# A nanobody at the pocket of a prolyl isomerase

The binder covers a hydrophobic pocket on a bacterial peptidyl-prolyl cis-trans isomerase, along with a charged rim and a neighboring loop. It is a nanobody whose CDR3 loop enters the pocket while CDR2 lies along the rim.

Target: MKRMKQLFLTLSFFFFVTGLSAEELLIQDTKQGLGKEAIRGTTVVVHYTGKLTNGKVFDSSVDRGEPFSFQLGQGQVIQGWERGIMGMKEGGKRKLTIPPKYGYGDRAVGPIPANSTLVFDVELIKVK

Starting binder: EVQLLESGGGEVQPGGSLRLSCAASGSTFSNSSMSWYRQAPGKQREWVSTIPSPTLILYAESVKGRFTISRDNAKNTLYLQMSSLRAEDTAVYYCARERVPFVLTGYDGEYWGQGTLVTVKP

The predicted pose of the binder on its target:
């Protein structure tokens, strides 16, 4: 009885820690938008800056001076973007912390190592 | 429609230098994310360096401090200045235009050049 209780508590502690930190898409509104809502099927125009967890920027539409446009729900972007941009309103800003499962998984992509957590700052400019 | 043409490869002694060029034609060059990759015999292609945007420059750790990527938008040309070359730098070097943004699924370069061979003598 005592040994099995201790083993159960240990397993629960490990599962709780790993489950919370490794697999959650974190969506943080940093500015609320007031315009049209981004929903499945809409075309959205965004500015973004993408970083690794060590702060290294790997891409920025702001630095490039060209917003990016795509249609939500078409699988043209990583799942962390599909899920993280859904429900934004025009003029809004979000910080997305995207674990590998909603990013590139175990594949390296240019400057992005395998199993990377990605951090994006996203501004929704327009919903069409 | 985008065509990329590498040049500047050749044989060099250890510690030597080479400058690779990649001439781009077709689509607009100035706003594209441009990269160098390399592939040694019997190995997978590996990323070397990228200019994703005007103020960002990124290097693989294996070449940092020895290689310098640059671009000339007026000439639609990407460059790789390689110095302090080592035997392990022997590879076919490829110029690539990356899909933008890097958040897309299925992310090898969108357009590739034919490659240029760099051989560093033993």
């Amino acid at each position: 009885m005592k040994r099995m209780k201790q083993l159960f508590l240990t397993l629960s502690f490990f599962f709780f820690v790993t489950g919370l930190s490794a697999e959650e898409l974190l969506i943080q509104d940093t500015k609320q938008g007031l315009g049209k809502e981004a929903i499945r099927g809409t075309t959205v125009v965004v500015h973004y800056t993408g970083k690794l967890t060590n702060g290294k920027v790997f891409d920025s539409s702001v630095d490039r001076g060209e917003p990016f446009s795509f249609q939500l729900g078409q699988g043209q972007v990583i799942q962390g973007w599909e899920r993280g941009i859904m429900g934004m309103k025009e003029g809004g800003k979000r910080k997305l912390t995207i674990p590998p499962k909603y990013g590139y998984g175990d594949r390296a992509v240019g400057p992005i190592p395998a199993n990377s957590t990605l951090v994006f700052d996203v501004e929704l400019i327009k919903v069409k | 429609e985008v065509q990329l043409l590498e040049s500047g490869g050749g044989e060099v002694q250890p510690g030597g230098s080479l400058r690779l060029s990649c001439a781009a034609s077709g689509s607009t060059f100035s706003n594209s994310s441009m990269s160098w990759y390399r592939q040694a015999p019997g190995k997978q292609r590996e990323w070397v360096s990228t200019i994703p945007s005007p103020t960002l420059i990124l290097y693989a750790e294996s070449v940092k401090g020895r290689f310098t990527i640059s671009r000339d938008n007026a000439k639609n040309t990407l460059y790789l200045q390689m110095s302090s070359l080592r035997a392990e730098d022997t590879a076919v070097y490829y110029c690539a235009r990356e899909r933008v943004p890097f958040v897309l699924t299925g992310y090898d370069g969108e357009y590739w050049g034919q490659g240029t061979l760099v051989t560093v003598k033993p």

Target Y48, F68, I78, W81 and F120 line the pocket, D59, D63 and R64 form the rim, and V109 and P111 sit in the loop. Numbering is sequential, without an antibody scheme, and residues are the binder's unless marked as the target's. All structures and binding effects here come from computer modelling, not measurement. Each variant is built on the best design so far, called the parent, which changes only when a variant outranks it.

## The pocket and neighboring loop

Q: What does P101→S + V103→I do in CDR3? P101 rests against target Y48 and F68, while V103 sits among target V77, I78, W81 and F120.

A: It is predicted to diminish binding. S101 hydrogen-bonds to target Y48 and R64, but I103 moves to target F58 and I112, losing the backbone bond to I78. Leaving the pocket probably costs more than the new bonds return.

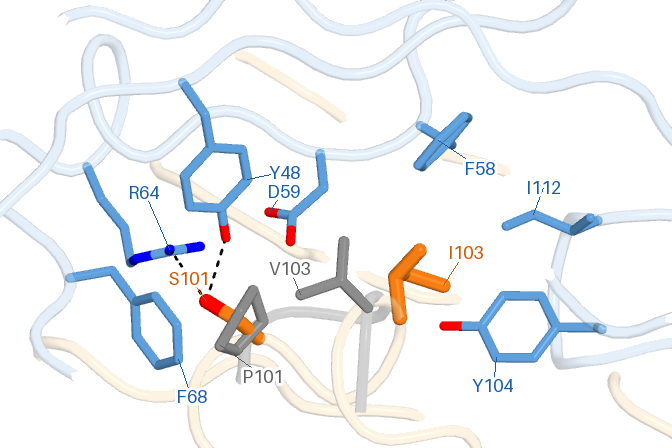
P101→S + V103→I near target Y48, F58 and I112, with old side chains gray, new ones orange and target residues blue. The close-ups each come from a single predicted structure, whose polar contacts are dashed; the discussion ignores those that don't recur across predictions.

Q: How does L58→I + F102→W fare? L58 in CDR2 and F102 in CDR3 both touch target F58 and P111, and L58 also meets target K56.

A: The ranking is about unchanged, so the parent stays. I58 keeps the same partners, and W102 adds packing against target D59 and V109. There appears to be room for a larger ring, with no net gain in this pairing.

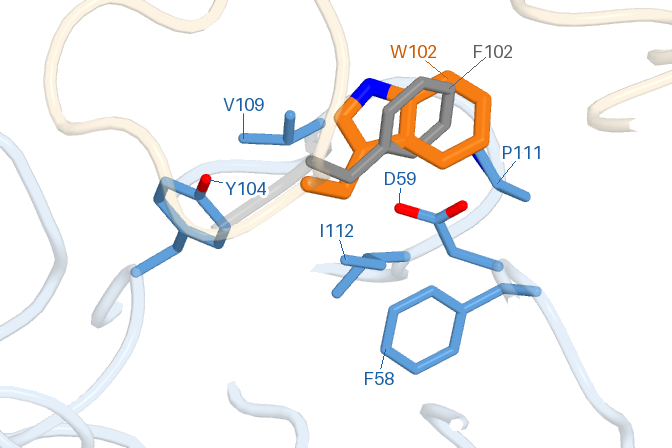
F102→W beside target F58, V109 and P111.

## CDR2 and the charged rim

Q: What follows from S53→T + P54→V + L56→R + Y107→F? S53 hydrogen-bonds to target D63, which P54 also touches. L56 lies against target V57 and D59, and Y107, in CDR3, against target V109.

A: This variant ranks far lower. All the replaced positions have faint contact at best, and the hydrogen bonds from P52 and T55 to the rim disappear. CDR2 seems to lose its seating, though no single replacement can be blamed.

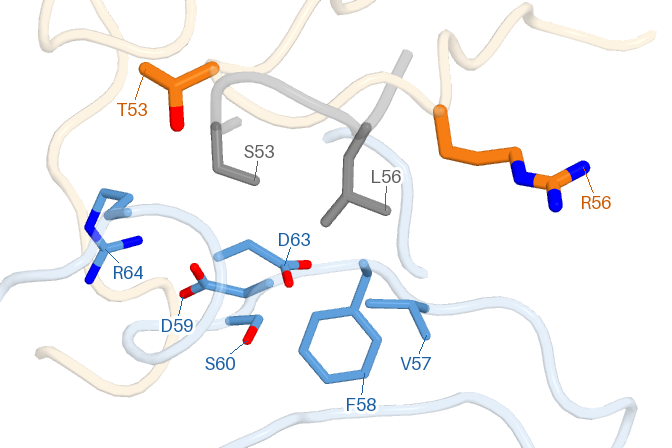
S53→T + L56→R near target V57, D63 and R64.

Q: And S53→N + L56→R + F102→Q + Y107→Q? S53 and L56 meet the rim, F102 touches target F58 and P111, and Y107 touches target V109.

A: Predicted binding is much weaker. R56 forms a salt bridge with target D63, but N53 and both glutamines only graze the surface. A charge pair apparently cannot offset the lost aromatic packing and rim hydrogen bonds.

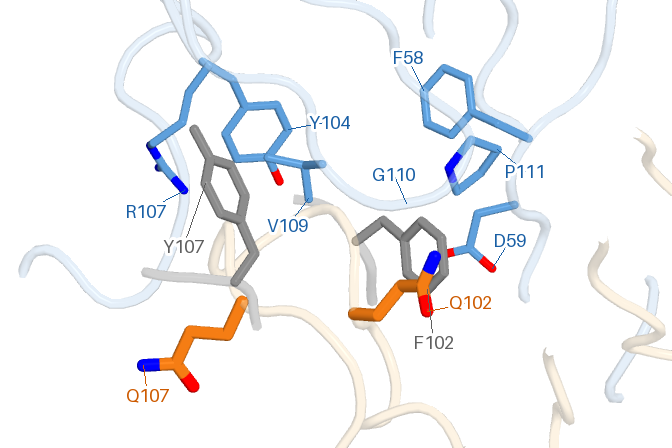
F102→Q + Y107→Q near target F58, V109 and P111.

Q: What happens with P52→R + P54→Y? The backbone of P52 bonds to target R64, and P54 leans on target D63.

A: The pair is predicted to diminish binding sharply. R52 makes a salt bridge with target D59 but sits near the positive target R64. Y54 finds no steady partner, and S53 loses its rim contacts. Repulsion, added bulk and the loss of loop-stiffening prolines may all contribute.

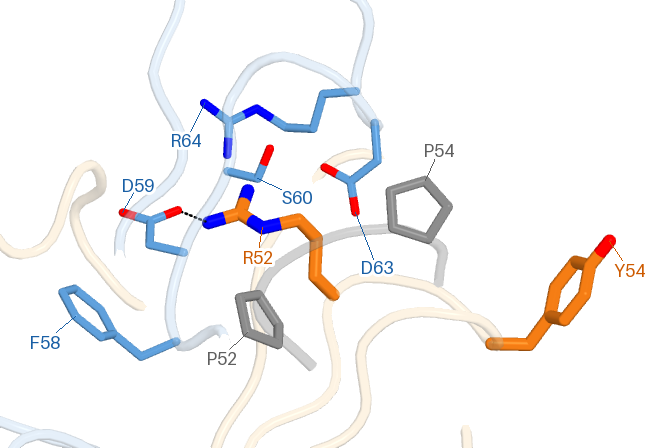
P52→R + P54→Y beside target D59, D63 and R64.

## CDR3 around the pocket's mouth

Q: What is the effect of T105→A + D108→E? T105 only brushes target G75 through I78, and D108 has no steady contact.

A: The variant ranks higher and becomes the parent. A105 packs against target V77 and bonds backbone to backbone with target Q76, perhaps because a smaller side chain lets the main chain approach. The backbone bond to target Y104 passes from F102 to L104. E108 has no steady partner, but its contribution cannot be excluded.

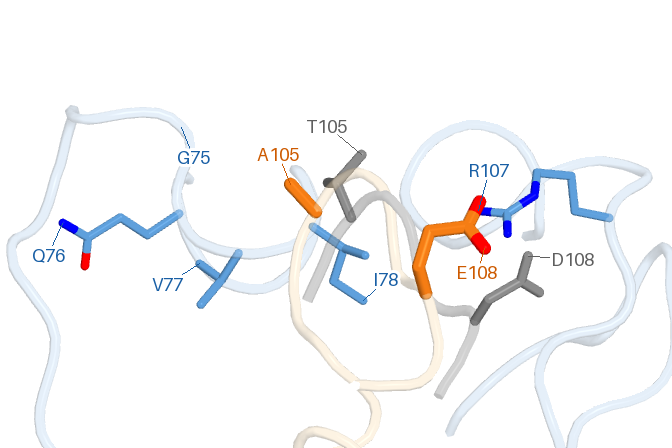
T105→A + D108→E with target Q76, V77 and R107.

Q: How about L56→I + P101→S + F102→R + L104→F? L56 touches target V57 and D59, and P101 touches target Y48 and F68. F102 covers target F58, D59 and P111, while the L104 backbone bonds to target Y104.

A: It is predicted to bind more weakly. S101 bonds to target Y48 and F104 reaches target F68, but R102 loses target F58 and D59. Arginine may be a poor substitute for a ring on this largely nonpolar patch.

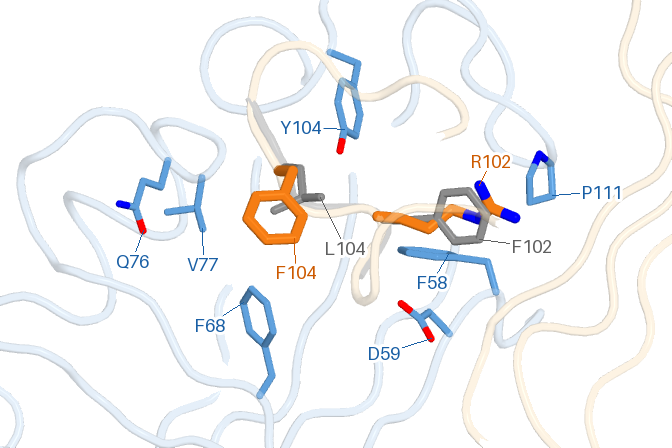
F102→R + L104→F near target F58, F68 and P111.

Q: Where does S33→I + F102→Y land? S33, in CDR1, has no steady contact, and F102 lies on target F58, D59 and P111.

A: It ranks lower than the parent. I33 reaches target R64 and Y102 adds target V109, yet P52, P54 and T55 each give up a rim contact. Those losses may outweigh the added packing.

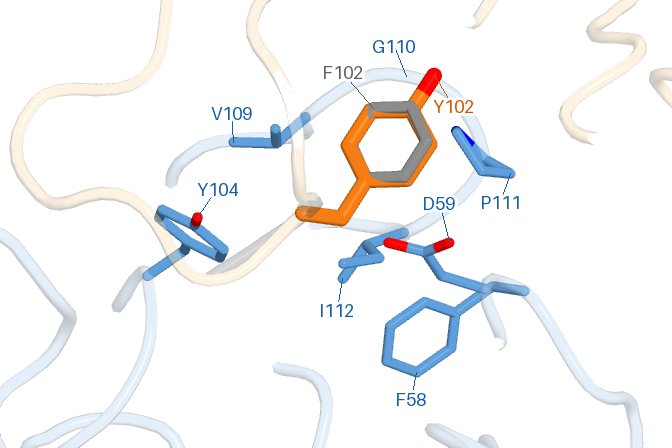
F102→Y among target F58, D59, V109 and P111.

Q: What comes of V100→R + P101→S? V100 touches target R64, and P101 sits against target Y48 and F68.

A: The pair is predicted to boost binding, and both replacements carry forward. R100 lies along target F68 and hydrogen-bonds to target R64 and S69, while S101 bonds to target Y48 and D59. This polar network plausibly outweighs the rim contacts that CDR2 loses. Earlier variants with S101 rank lower, so serine alone is no guarantee.

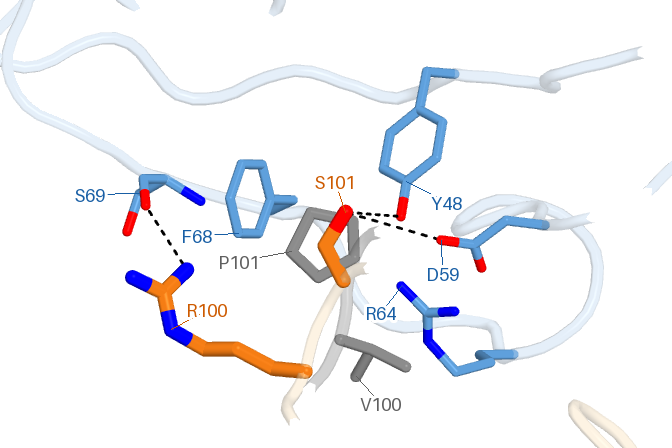
V100→R + P101→S near target Y48, D59, F68 and S69.

Q: What does L56→I + F102→Y + L104→F + G106→N do? In this parent, L56 touches target V57, F102 meets target D59 and P111, L104 rests on target F68, and G106 grazes target R107.

A: Predicted binding diminishes. Y102 spreads across the target loop and CDR2 regains contacts with target D63, while N106 has no steady partner. R100 loses target F68 and S69, which may be the greater cost.

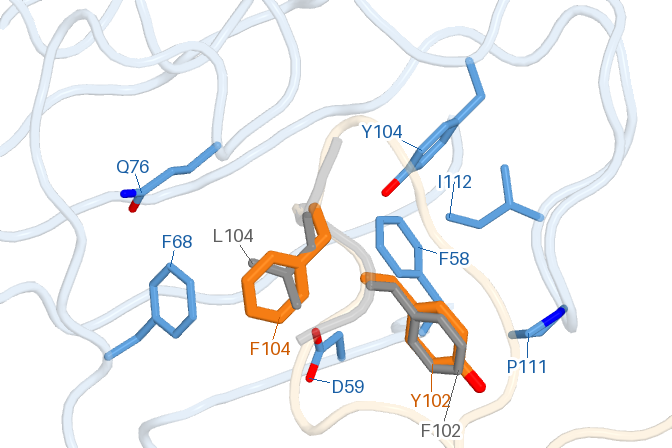
F102→Y + L104→F with target F58, F68, Y104 and P111.

Q: And F102→Y + L104→F on their own? Again, F102 starts against target D59 and P111, and L104 against target F68.

A: This variant ranks far lower than the parent. Y102 packs broadly and F104 stays on target F68, but R100 again loses target F68 and S69. The ring at 104 may compete with the arginine for space. The contacts do not clearly explain the steeper drop.

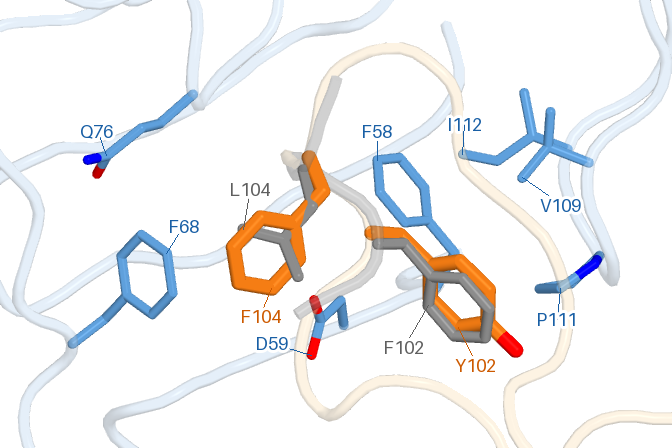
F102→Y + L104→F with target F68, V109 and I112.

Q: How does S101→Y + A105→H compare? S101 hydrogen-bonds to target Y48 and D59, and A105 holds target Q76 and V77.

A: It is predicted to bind much more weakly. Both rings touch the target, but the hydrogen bonds at these positions vanish. R100 trades target F68 and S69 for a salt bridge with target E66. Bulk at either site probably disrupts the close fit.

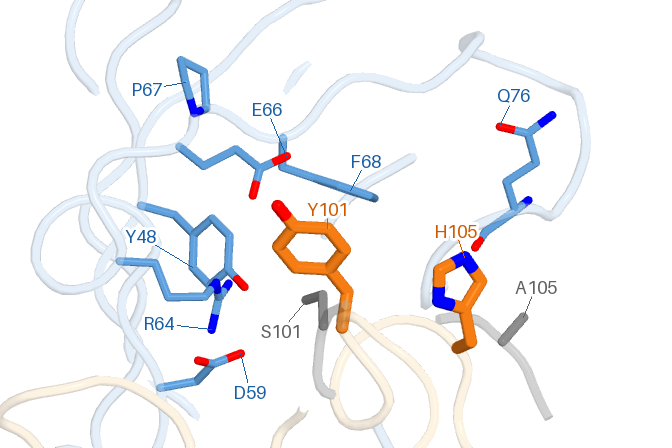
S101→Y + A105→H near target Y48, F68 and Q76.

## Across pocket, loop and rim

Q: What results from S53→D + V103→I? S53 touches target D63 and R64, and V103 nestles against target F68, W81 and F120.

A: The variant ranks lower. I103 stays in the pocket this time, adding packing with target V77 and I78, while D53 only skims target R64. Repulsion from target D63 is a plausible cause, though crowding by isoleucine remains possible.

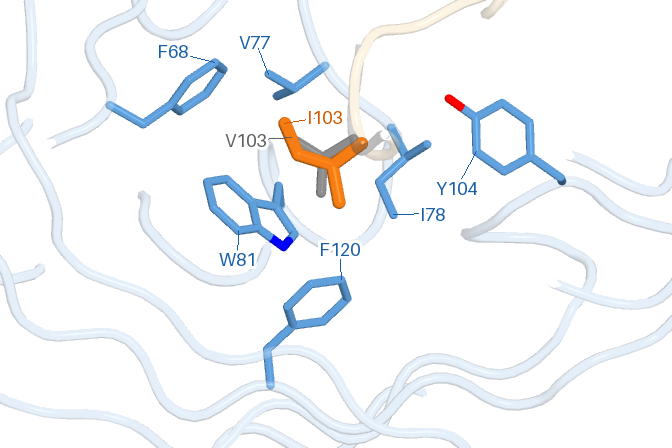
V103→I among target F68, I78, W81 and F120.

Q: What about S33→I + F102→Y + Y107→F + G109→P? S33 and CDR3's G109 lack steady contacts. F102 lies on target D59 and P111, while Y107 touches target V109 and bonds through its backbone to target R107.

A: This variant is predicted to bind more tightly and becomes the parent. I33 meets target R64, Y102 adds target F58 and V109, and F107 packs against target Y104, R107 and V109. S53 and T55 regain bonds to target D63. P109 has no steady contact but might stiffen CDR3. Since S33→I + F102→Y ranks lower on an earlier parent, the gain likely depends on the accompanying replacements or the changed parent.

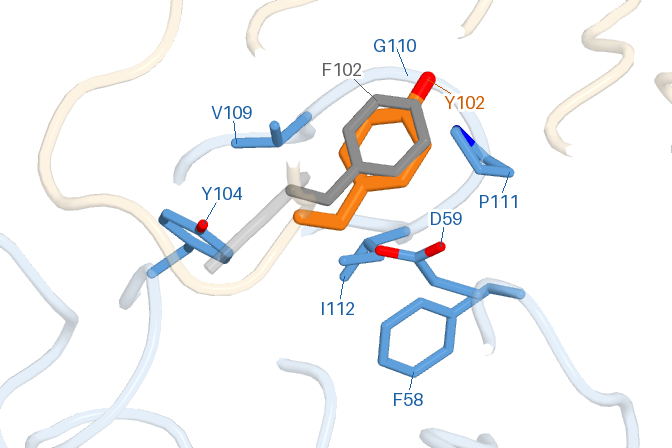
F102→Y beside target F58, Y104, V109 and P111.

Q: How does T55→S + G106→N fare? T55 hydrogen-bonds to target D63, and G106 lightly touches target Y104 and V109.

A: It ranks about level, and the parent is kept. S55 preserves the bond to target D63 and adds a backbone bond, while N106 finds no steady partner. Either small hydroxyl side chain seems to serve at 55.

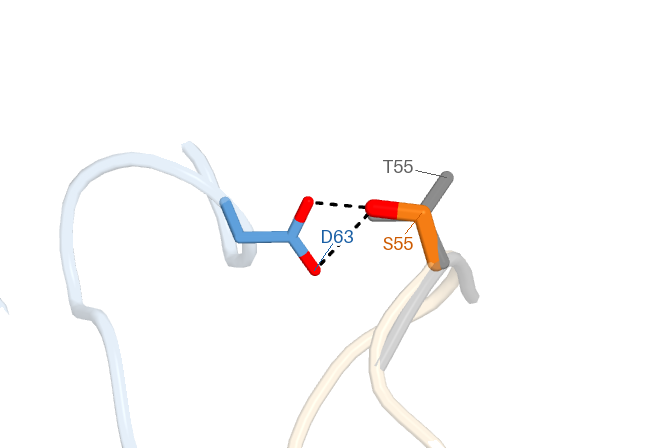
T55→S beside target D63.

## The whole interface

The best design carries S33→I + V100→R + P101→S + F102→Y + T105→A + Y107→F + D108→E + G109→P. It ranks far higher than the start, and its interface is predicted with confidence.

Final binder: EVQLLESGGGEVQPGGSLRLSCAASGSTFSNSIMSWYRQAPGKQREWVSTIPSPTLILYAESVKGRFTISRDNAKNTLYLQMSSLRAEDTAVYYCARERRSYVLAGFEPEYWGQGTLVTVKP

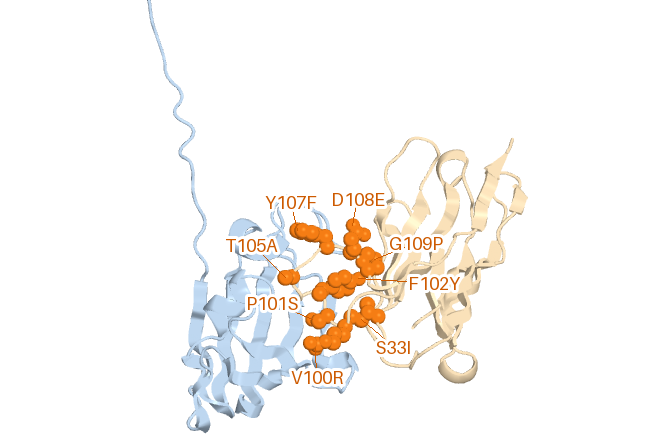
The final complex, with the target pale blue, the binder pale orange and side chains that differ from the start as orange spheres.

The predictions favor a compact hydrophobic V103 in the pocket, its backbone bonded to target I78. Around it they favor small residues: S101 bonding to target Y48 and A105 close to target Q76. R100 and L104 share target F68, while aromatic rings at 102 and 107 cover the nonpolar surface around target V109. On the rim, small hydroxyl side chains at 53 and 55 suit target D63, with leucines at 56 and 58 packing nearby.

The predictions disfavor variants with arginine at 52 or 56, aspartate at 53, glutamine or arginine at 102, isoleucine at 103, or rings like tyrosine at 101, phenylalanine at 104 and histidine at 105. Every variant combines replacements, so these preferences are inferences that depend on context. Added contacts are most promising when the pocket anchor and the hydrogen bonds around it stay in place.